Target, a Cupin 2 conserved barrel domain-containing protein from Mycobacteriales: MSRLIELWTGDDGQSHYAEREFDIPIQDALRVHATVTPAGGTYEWHTAPHRQYVITLTGTLRFTTRAGDKFVVTPGDVLLAHDTIGGGHRWELIDDQPWTRIYVELPQ

Starting nanobody (VHH): QLQLVESGGGLVQAGGSLRLSCTASGSGGDAGWFRQGPGKEREFVAYILGKDGKTYYADSVKGRFTISRDNAKNTLYLQMNSLKSEDTAVYYCAARSAPDDDKRVWGKGTRVTVSS

Folding the sequences together gives this model.
Amino acid sequence: MSRLIELWTGDDGQSHYAEREFDIPIQDALRVHATVTPAGGTYEWHTAPHRQYVITLTGTLRFTTRAGDKFVVTPGDVLLAHDTIGGGHRWELIDDQPWTRIYVELPQ
Amino acid sequence: QLQLVESGGGLVQAGGSLRLSCTASGSGGDAGWFRQGPGKEREFVAYILGKDGKTYYADSVKGRFTISRDNAKNTLYLQMNSLKSEDTAVYYCAARSAPDDDKRVWGKGTRVTVSS
């Protein structure tokens, strides 16, 4: 069953995450695009470029926040990422699948 | 050096159960089970985080498979119930020596065949 994971910058300047009820309200979106990262892909420390949904279609990833928290994203999960400032996060693919995902950029 | 040895694979009829084991001496980090079916890429099955023990499952196995770890025995388990023919694969364990270690070590795999 699909999960909704929120990733945000807390008052401490660090990224935090929580699993939320799967509830995506009707709302405006700015842009939609898809990206594929080949198997074995990683990405070093960064912040979300803007508030966005990241919908994972293939691949299983481990996300790590700068504060050291870790969580796993699996196919079918939706990430609401808006940790646009602060310590940020990094990710790595942990299976042999590519990460195929859809980004939905949201208004601030 | 982290070394992984899987066991418990075999032939089983659909609806049956198997328990896979992975001896992972020196493991203190994340661990998981992955599988590779005929002609497919290795896919995620179940994962357990090293520090907080949180578990994750592929949708195809949720409610049927359970990952667990016995730290006293340095052993990772995968209990597989209500097996289906699509669960036929070589099952691999993978583990990290510490929670902050970026390098994973893989086992050689154990074959599971589910007959209808």

The site lay across several target strands and their neighbouring loops, mixing hydrophobic residues (Val72, Ile94) with basic ones (Arg62, Lys70, Arg90) and acidic ones (Glu19, Glu92, Asp96). Numbering runs sequentially along each chain and follows no antibody scheme. All structures and outcomes here were computed, and none was checked by experiment.

The first step combined Y47V and D101Q in the binder. Tyr47 had rested against target Val72 and Ile94, while Asp101 only grazed target Arg62. Predicted binding was far weaker, and the variant could not be placed reliably. Valine may have been too short to cover the hydrophobic patch, though the two edits were not separated.

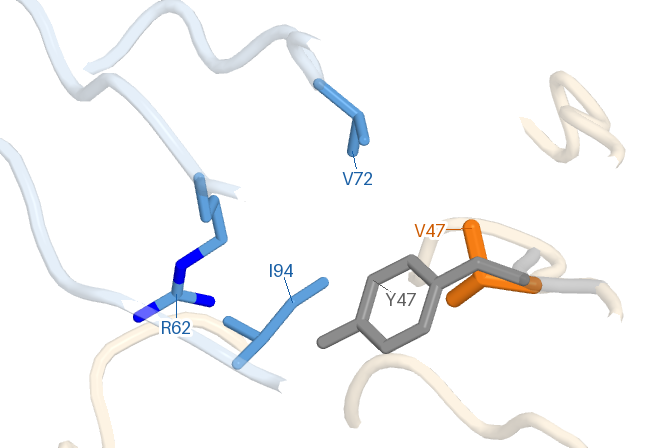
Y47V laid onto the parent's pose, with the old side chain in gray, the new one in orange, and target Arg62, Val72 and Ile94 in blue. The close-ups each come from a single predicted structure, whose polar contacts are dashed; some don't hold up in repeat predictions, and the text doesn't count them.

R96L replaced a binder arginine that formed a salt bridge with target Glu92 but also pressed against target Arg62. Computed binding went up, and this became the parent sequence. Leu96 hardly reached Arg62, and binder Arg104 lost its hydrogen bond to the target Ile94 backbone. The benefit probably came from removing a positive charge that sat against another.

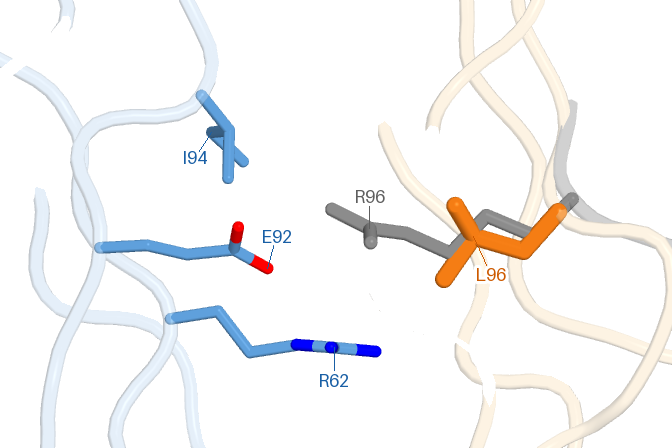
R96L with target Arg62, Glu92 and Ile94.

Next came P99W and D100W, at binder loop positions that each brushed target Lys70. The variant scored below the parent sequence. Trp99 only skimmed target Arg62, Gly68 and Lys70, and Trp100 found no lasting partner, so the large rings apparently added bulk without useful packing.

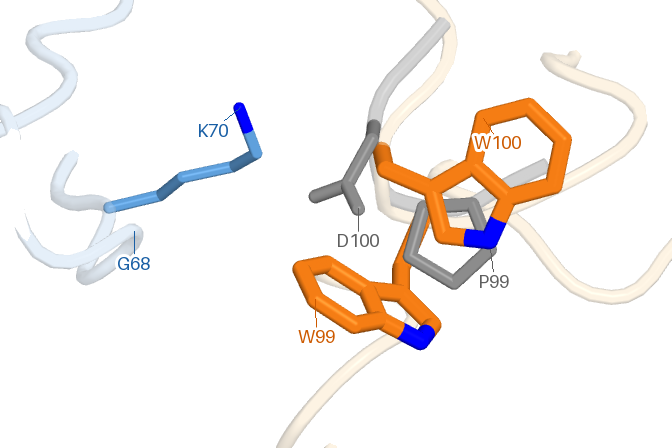
P99W and D100W with target Gly68 and Lys70.

Y56W enlarged a binder tyrosine that lay against target Arg3 and Val72 and hydrogen-bonded to the Val72 backbone. Predicted binding was weaker. Trp56 contacted target Phe71 and Val72 but gave up the hydrogen bond and the Arg3 contact, suggesting that tyrosine's shape and hydroxyl suited this strand better.

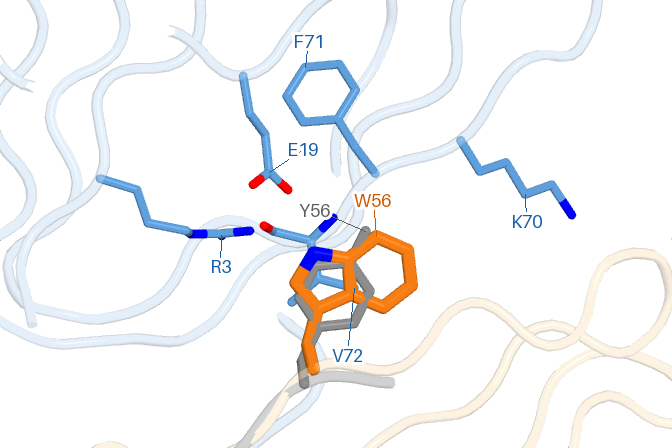
Y56W with target Arg3, Glu19, Lys70, Phe71 and Val72.

The following step paired L96V with D102L. Binder Leu96 had lightly touched target Arg62, and Asp102 had formed a salt bridge with target Arg90. Computed binding went down. Val96 made no stable contact, Leu102 leaned on target Glu92, and binder Glu41 and Phe44 lost contacts with the target's Asp95 to Gln97 loop. The new packing perhaps failed to repay those losses and the missing salt bridge.

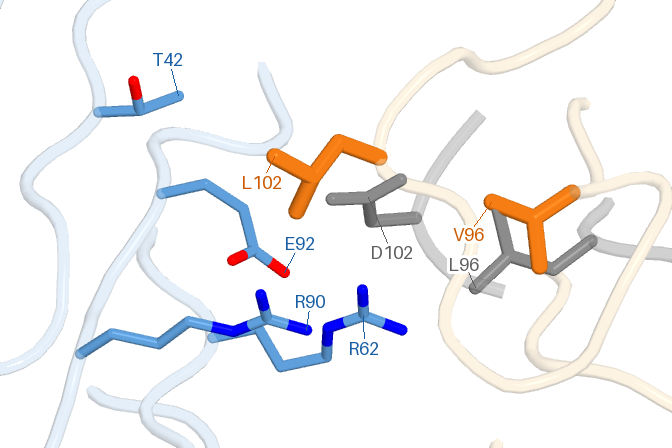
D102L and L96V with target Thr42, Arg62, Arg90 and Glu92.

K54R kept the charge of a binder lysine that paired with target Glu19 near target Arg3. It scored below the parent sequence. Arg54 hydrogen-bonded to target Tyr17 and no longer bridged to Glu19, so side-chain geometry seemed to matter as well as charge.

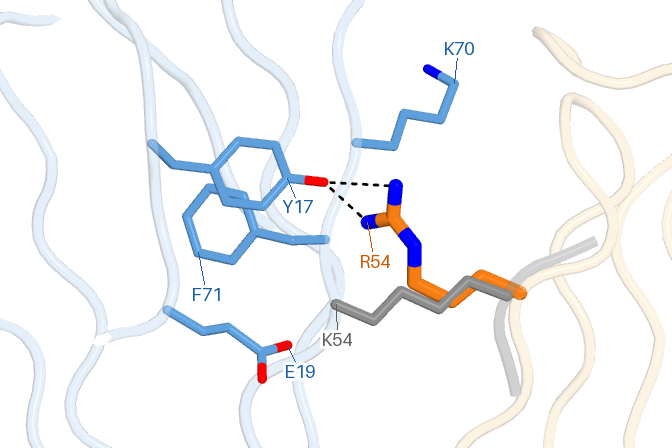
K54R with target Tyr17, Glu19, Lys70 and Phe71.

L49E put an acid where binder Leu49 had packed against target Lys70. Predicted binding was much weaker, with no dependable pose. Lysine has a long hydrocarbon stem, and leucine may have been covering it in a spot where a carboxylate was costly to bury.

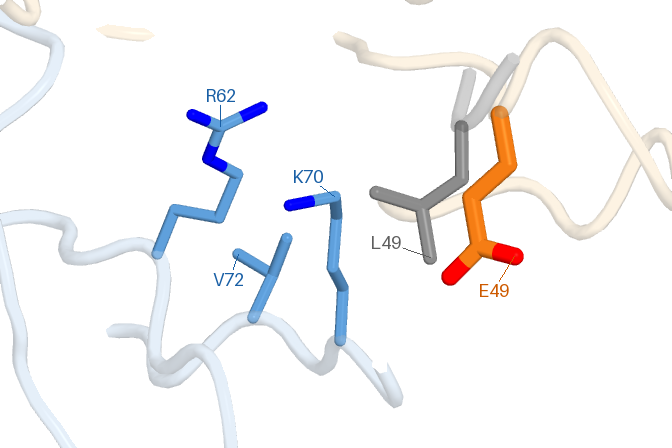
L49E laid onto the parent's pose, with target Arg62, Lys70 and Val72.

D30Y and Y47W were then made together. Binder Asp30 had formed a salt bridge with target Arg62, and Tyr47 had covered target Val72 and Ile94. Computed binding fell sharply, and the complex had no well-defined arrangement. Losing the charge pair, crowding the hydrophobic patch, or both could have been responsible.

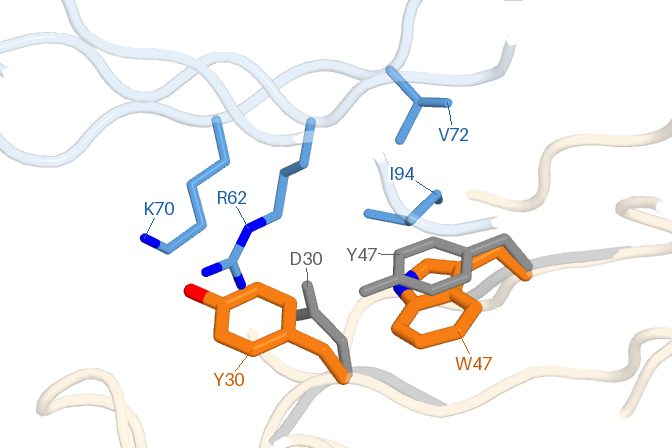
Y47W and D30Y laid onto the parent's pose, with target Arg62, Lys70, Val72 and Ile94.

Another step introduced the amides L96N and R104Q. Binder Leu96 had grazed target Arg62, while Arg104 sat near that same positive charge, paired with target Glu92 and touched target Ile94. The variant scored above the parent sequence and replaced it. Asn96 still made little contact, Gln104 hydrogen-bonded to the Ile94 backbone, and binder Asp30 and Tyr47 gained polar contacts with target Lys70 and Arg62, respectively. Less repulsion near Arg62 was a plausible cause, although neither edit was tested alone.

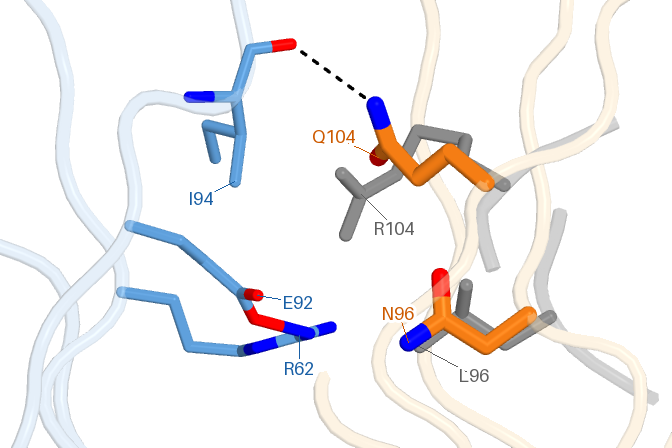
R104Q and L96N with target Arg62, Glu92 and Ile94.

N96L and D102R followed. Binder Asn96 had scarcely met target Arg62, and Asp102 had bridged to target Arg62 and Arg90 while lying against the like-charged target Glu92. Predicted binding was stronger, and both edits were carried forward. Leu96 now packed against Arg62. Arg102 formed salt bridges with target Glu44 and Glu92, hydrogen-bonded to the backbones of target Tyr43 and Trp91, and lay along Arg90. That network probably outweighed the repulsion from Arg90, though the leucine may also have contributed.

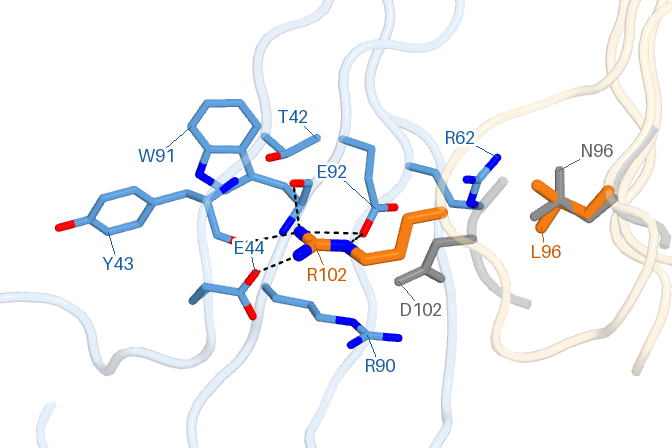
D102R and N96L with target Tyr43, Glu44, Arg62, Arg90, Trp91 and Glu92.

L49W and L96Q changed the binder leucines resting on target Lys70 and Arg62, respectively. The result scored far below the parent sequence and gave no trustworthy pose. Tryptophan may have been too bulky, or glutamine may have packed less well, but there were no contacts to settle it.

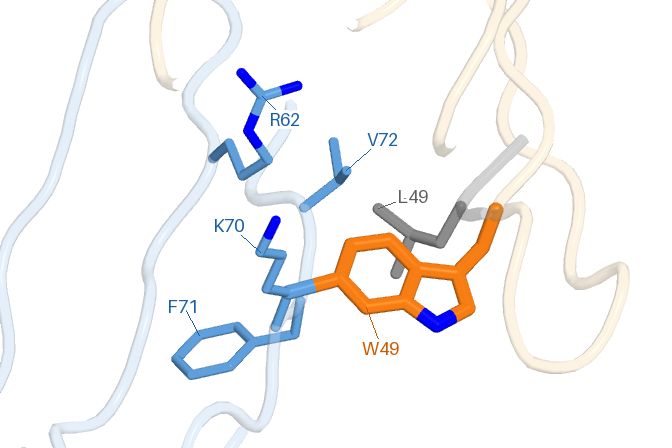
L49W with target Arg62, Lys70, Phe71 and Val72.

K54Y came with R102N. Binder Lys54 had paired with target Glu19, and Arg102 with target Glu44 and Glu92. Computed binding went down steeply. Tyr54 managed a hydrogen bond to Glu19, and Asn102 still touched Glu92 and kept a backbone hydrogen bond to target Arg62. The salt bridges at both positions were gone, however, as was the one from binder Asp30 to Arg62, which likely explained the drop.

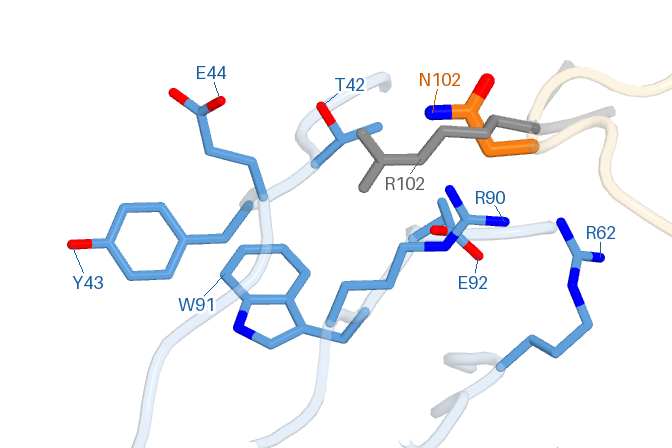
R102N with target Tyr43, Glu44, Arg62, Arg90, Trp91 and Glu92.

The next edits were P99R and R102T. The backbone of binder Pro99 had hydrogen-bonded to target Lys70, while Arg102 held its network around target Glu44 and Glu92. Predicted binding was far weaker. Arg99 had no consistent partner, and Thr102 only brushed target Arg62, Arg90 and Glu92. A new salt bridge from binder Asp101 to Arg90 apparently could not compensate.

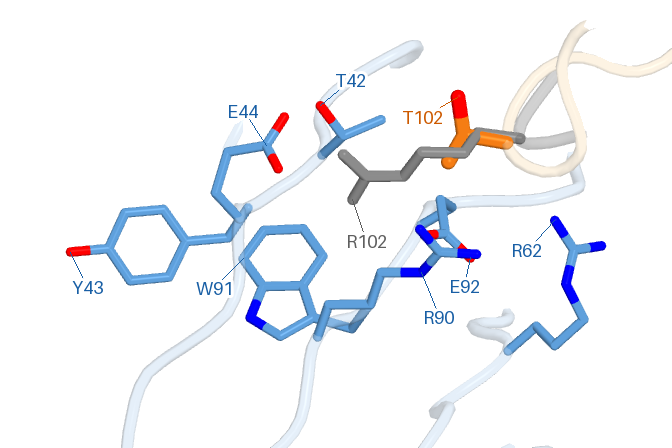
R102T with target Tyr43, Glu44, Arg62, Arg90, Trp91 and Glu92.

K51R altered a binder lysine that formed a salt bridge with target Asp69. Computed binding was essentially unchanged, and the parent sequence was kept. Arg51 merely grazed target Gly68, which suggested that the bridge had contributed little.

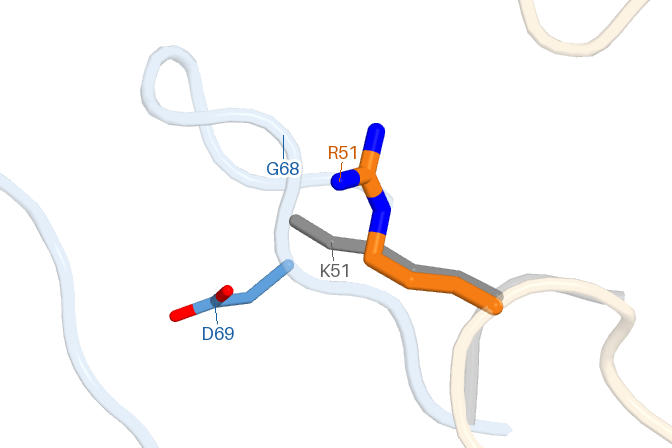
K51R with target Gly68 and Asp69.

L96E and R102D placed acids where binder Leu96 had lain against target Arg62 and Arg102 had reached target Glu44 and Glu92. This variant scored far below the parent sequence. Both acids formed salt bridges with target Arg62 and Lys70, and Asp102 also paired with target Arg90. Yet Asp102 sat beside the negative Glu92, and the bonds to target Tyr43, Glu44 and Trp91 disappeared, along with binder Pro99's bond to Lys70. The new charge pairs were presumably worth less than what they displaced.

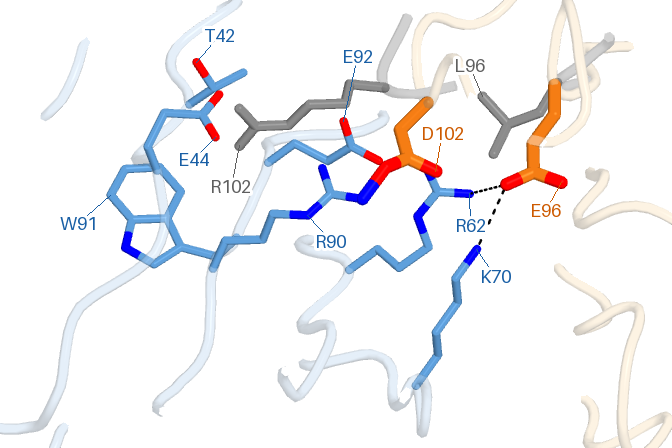
R102D and L96E with target Glu44, Arg62, Lys70, Arg90, Trp91 and Glu92.

D30E was combined with L49N. Binder Asp30 had bridged target Arg62 and Lys70, and Leu49 had rested on that lysine. Computed binding dropped a long way, leaving the pose uncertain. A polar residue at 49 may again have spoiled the packing, and the longer acid may have fitted poorly.

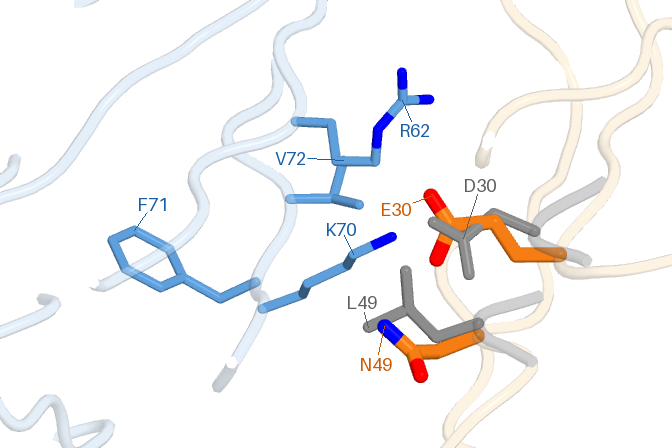
D30E and L49N laid onto the parent's pose, with target Arg62, Lys70, Phe71 and Val72.

D30I and L96F changed binder residues that both lay against target Arg62, with Asp30 also pairing its charge with Arg62 and target Lys70. Predicted binding was much weaker, and no reliable placement emerged. Isoleucine could not make those salt bridges, and phenylalanine may have crowded the site, but their effects could not be told apart.

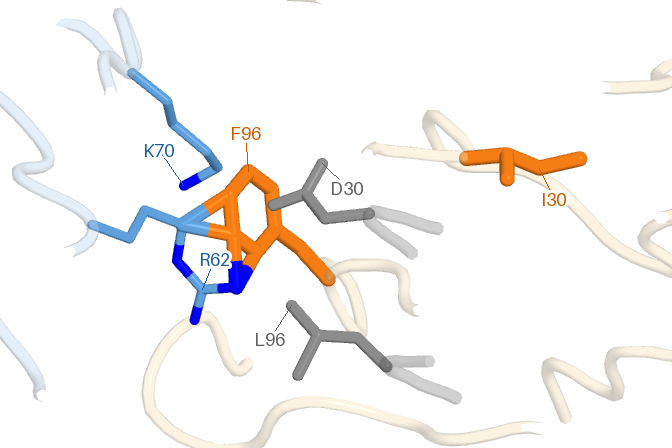
L96F and D30I with target Arg62 and Lys70.

The best design in the series was the one from the tenth step, which carried R96L, D102R and R104Q relative to the start. Its predicted binding was far stronger than the starting nanobody's, and its interface was modelled with confidence.

Final sequence: QLQLVESGGGLVQAGGSLRLSCTASGSGGDAGWFRQGPGKEREFVAYILGKDGKTYYADSVKGRFTISRDNAKNTLYLQMNSLKSEDTAVYYCAALSAPDDRKQVWGKGTRVTVSS

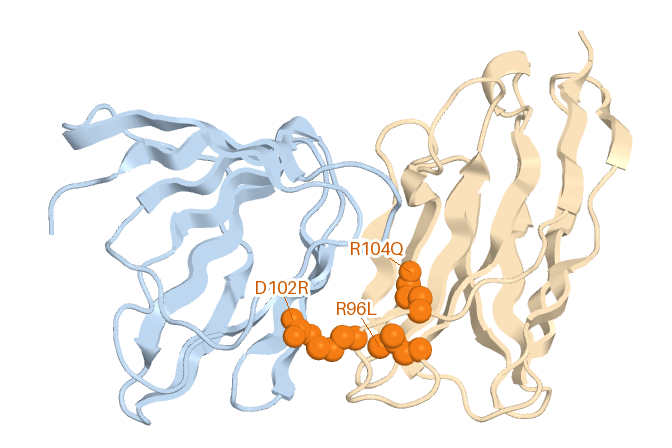
The whole final complex, with the target in pale blue, the binder in pale orange, and side chains that differ from the start as orange spheres.

For this target, the predictions favored binder tyrosines at 47 and 56 around target Val72, leucine at 49 against target Lys70, aspartate at 30 between target Arg62 and Lys70, and lysine at 54 facing target Glu19. Near target Arg62 they preferred uncharged residues at binder 96 and 104, leucine and glutamine in the best design, with a long, positive arginine at 102 reaching target Glu44 and Glu92. The evidence for 30, 47, 102 and 104 came only from paired edits. Binder Phe34, Glu41, Arg42 and Phe44 held the target's Ile94 to Gln97 loop but were never varied, while position 51 accepted either lysine or arginine.

The predictions disfavored variants with tryptophan at the positions tried, a polar residue at 49, a charge at 96, or a short replacement for Arg102. They also gave no automatic reward for adding acids opposite the target's basic residues, particularly where a leucine already packed against them.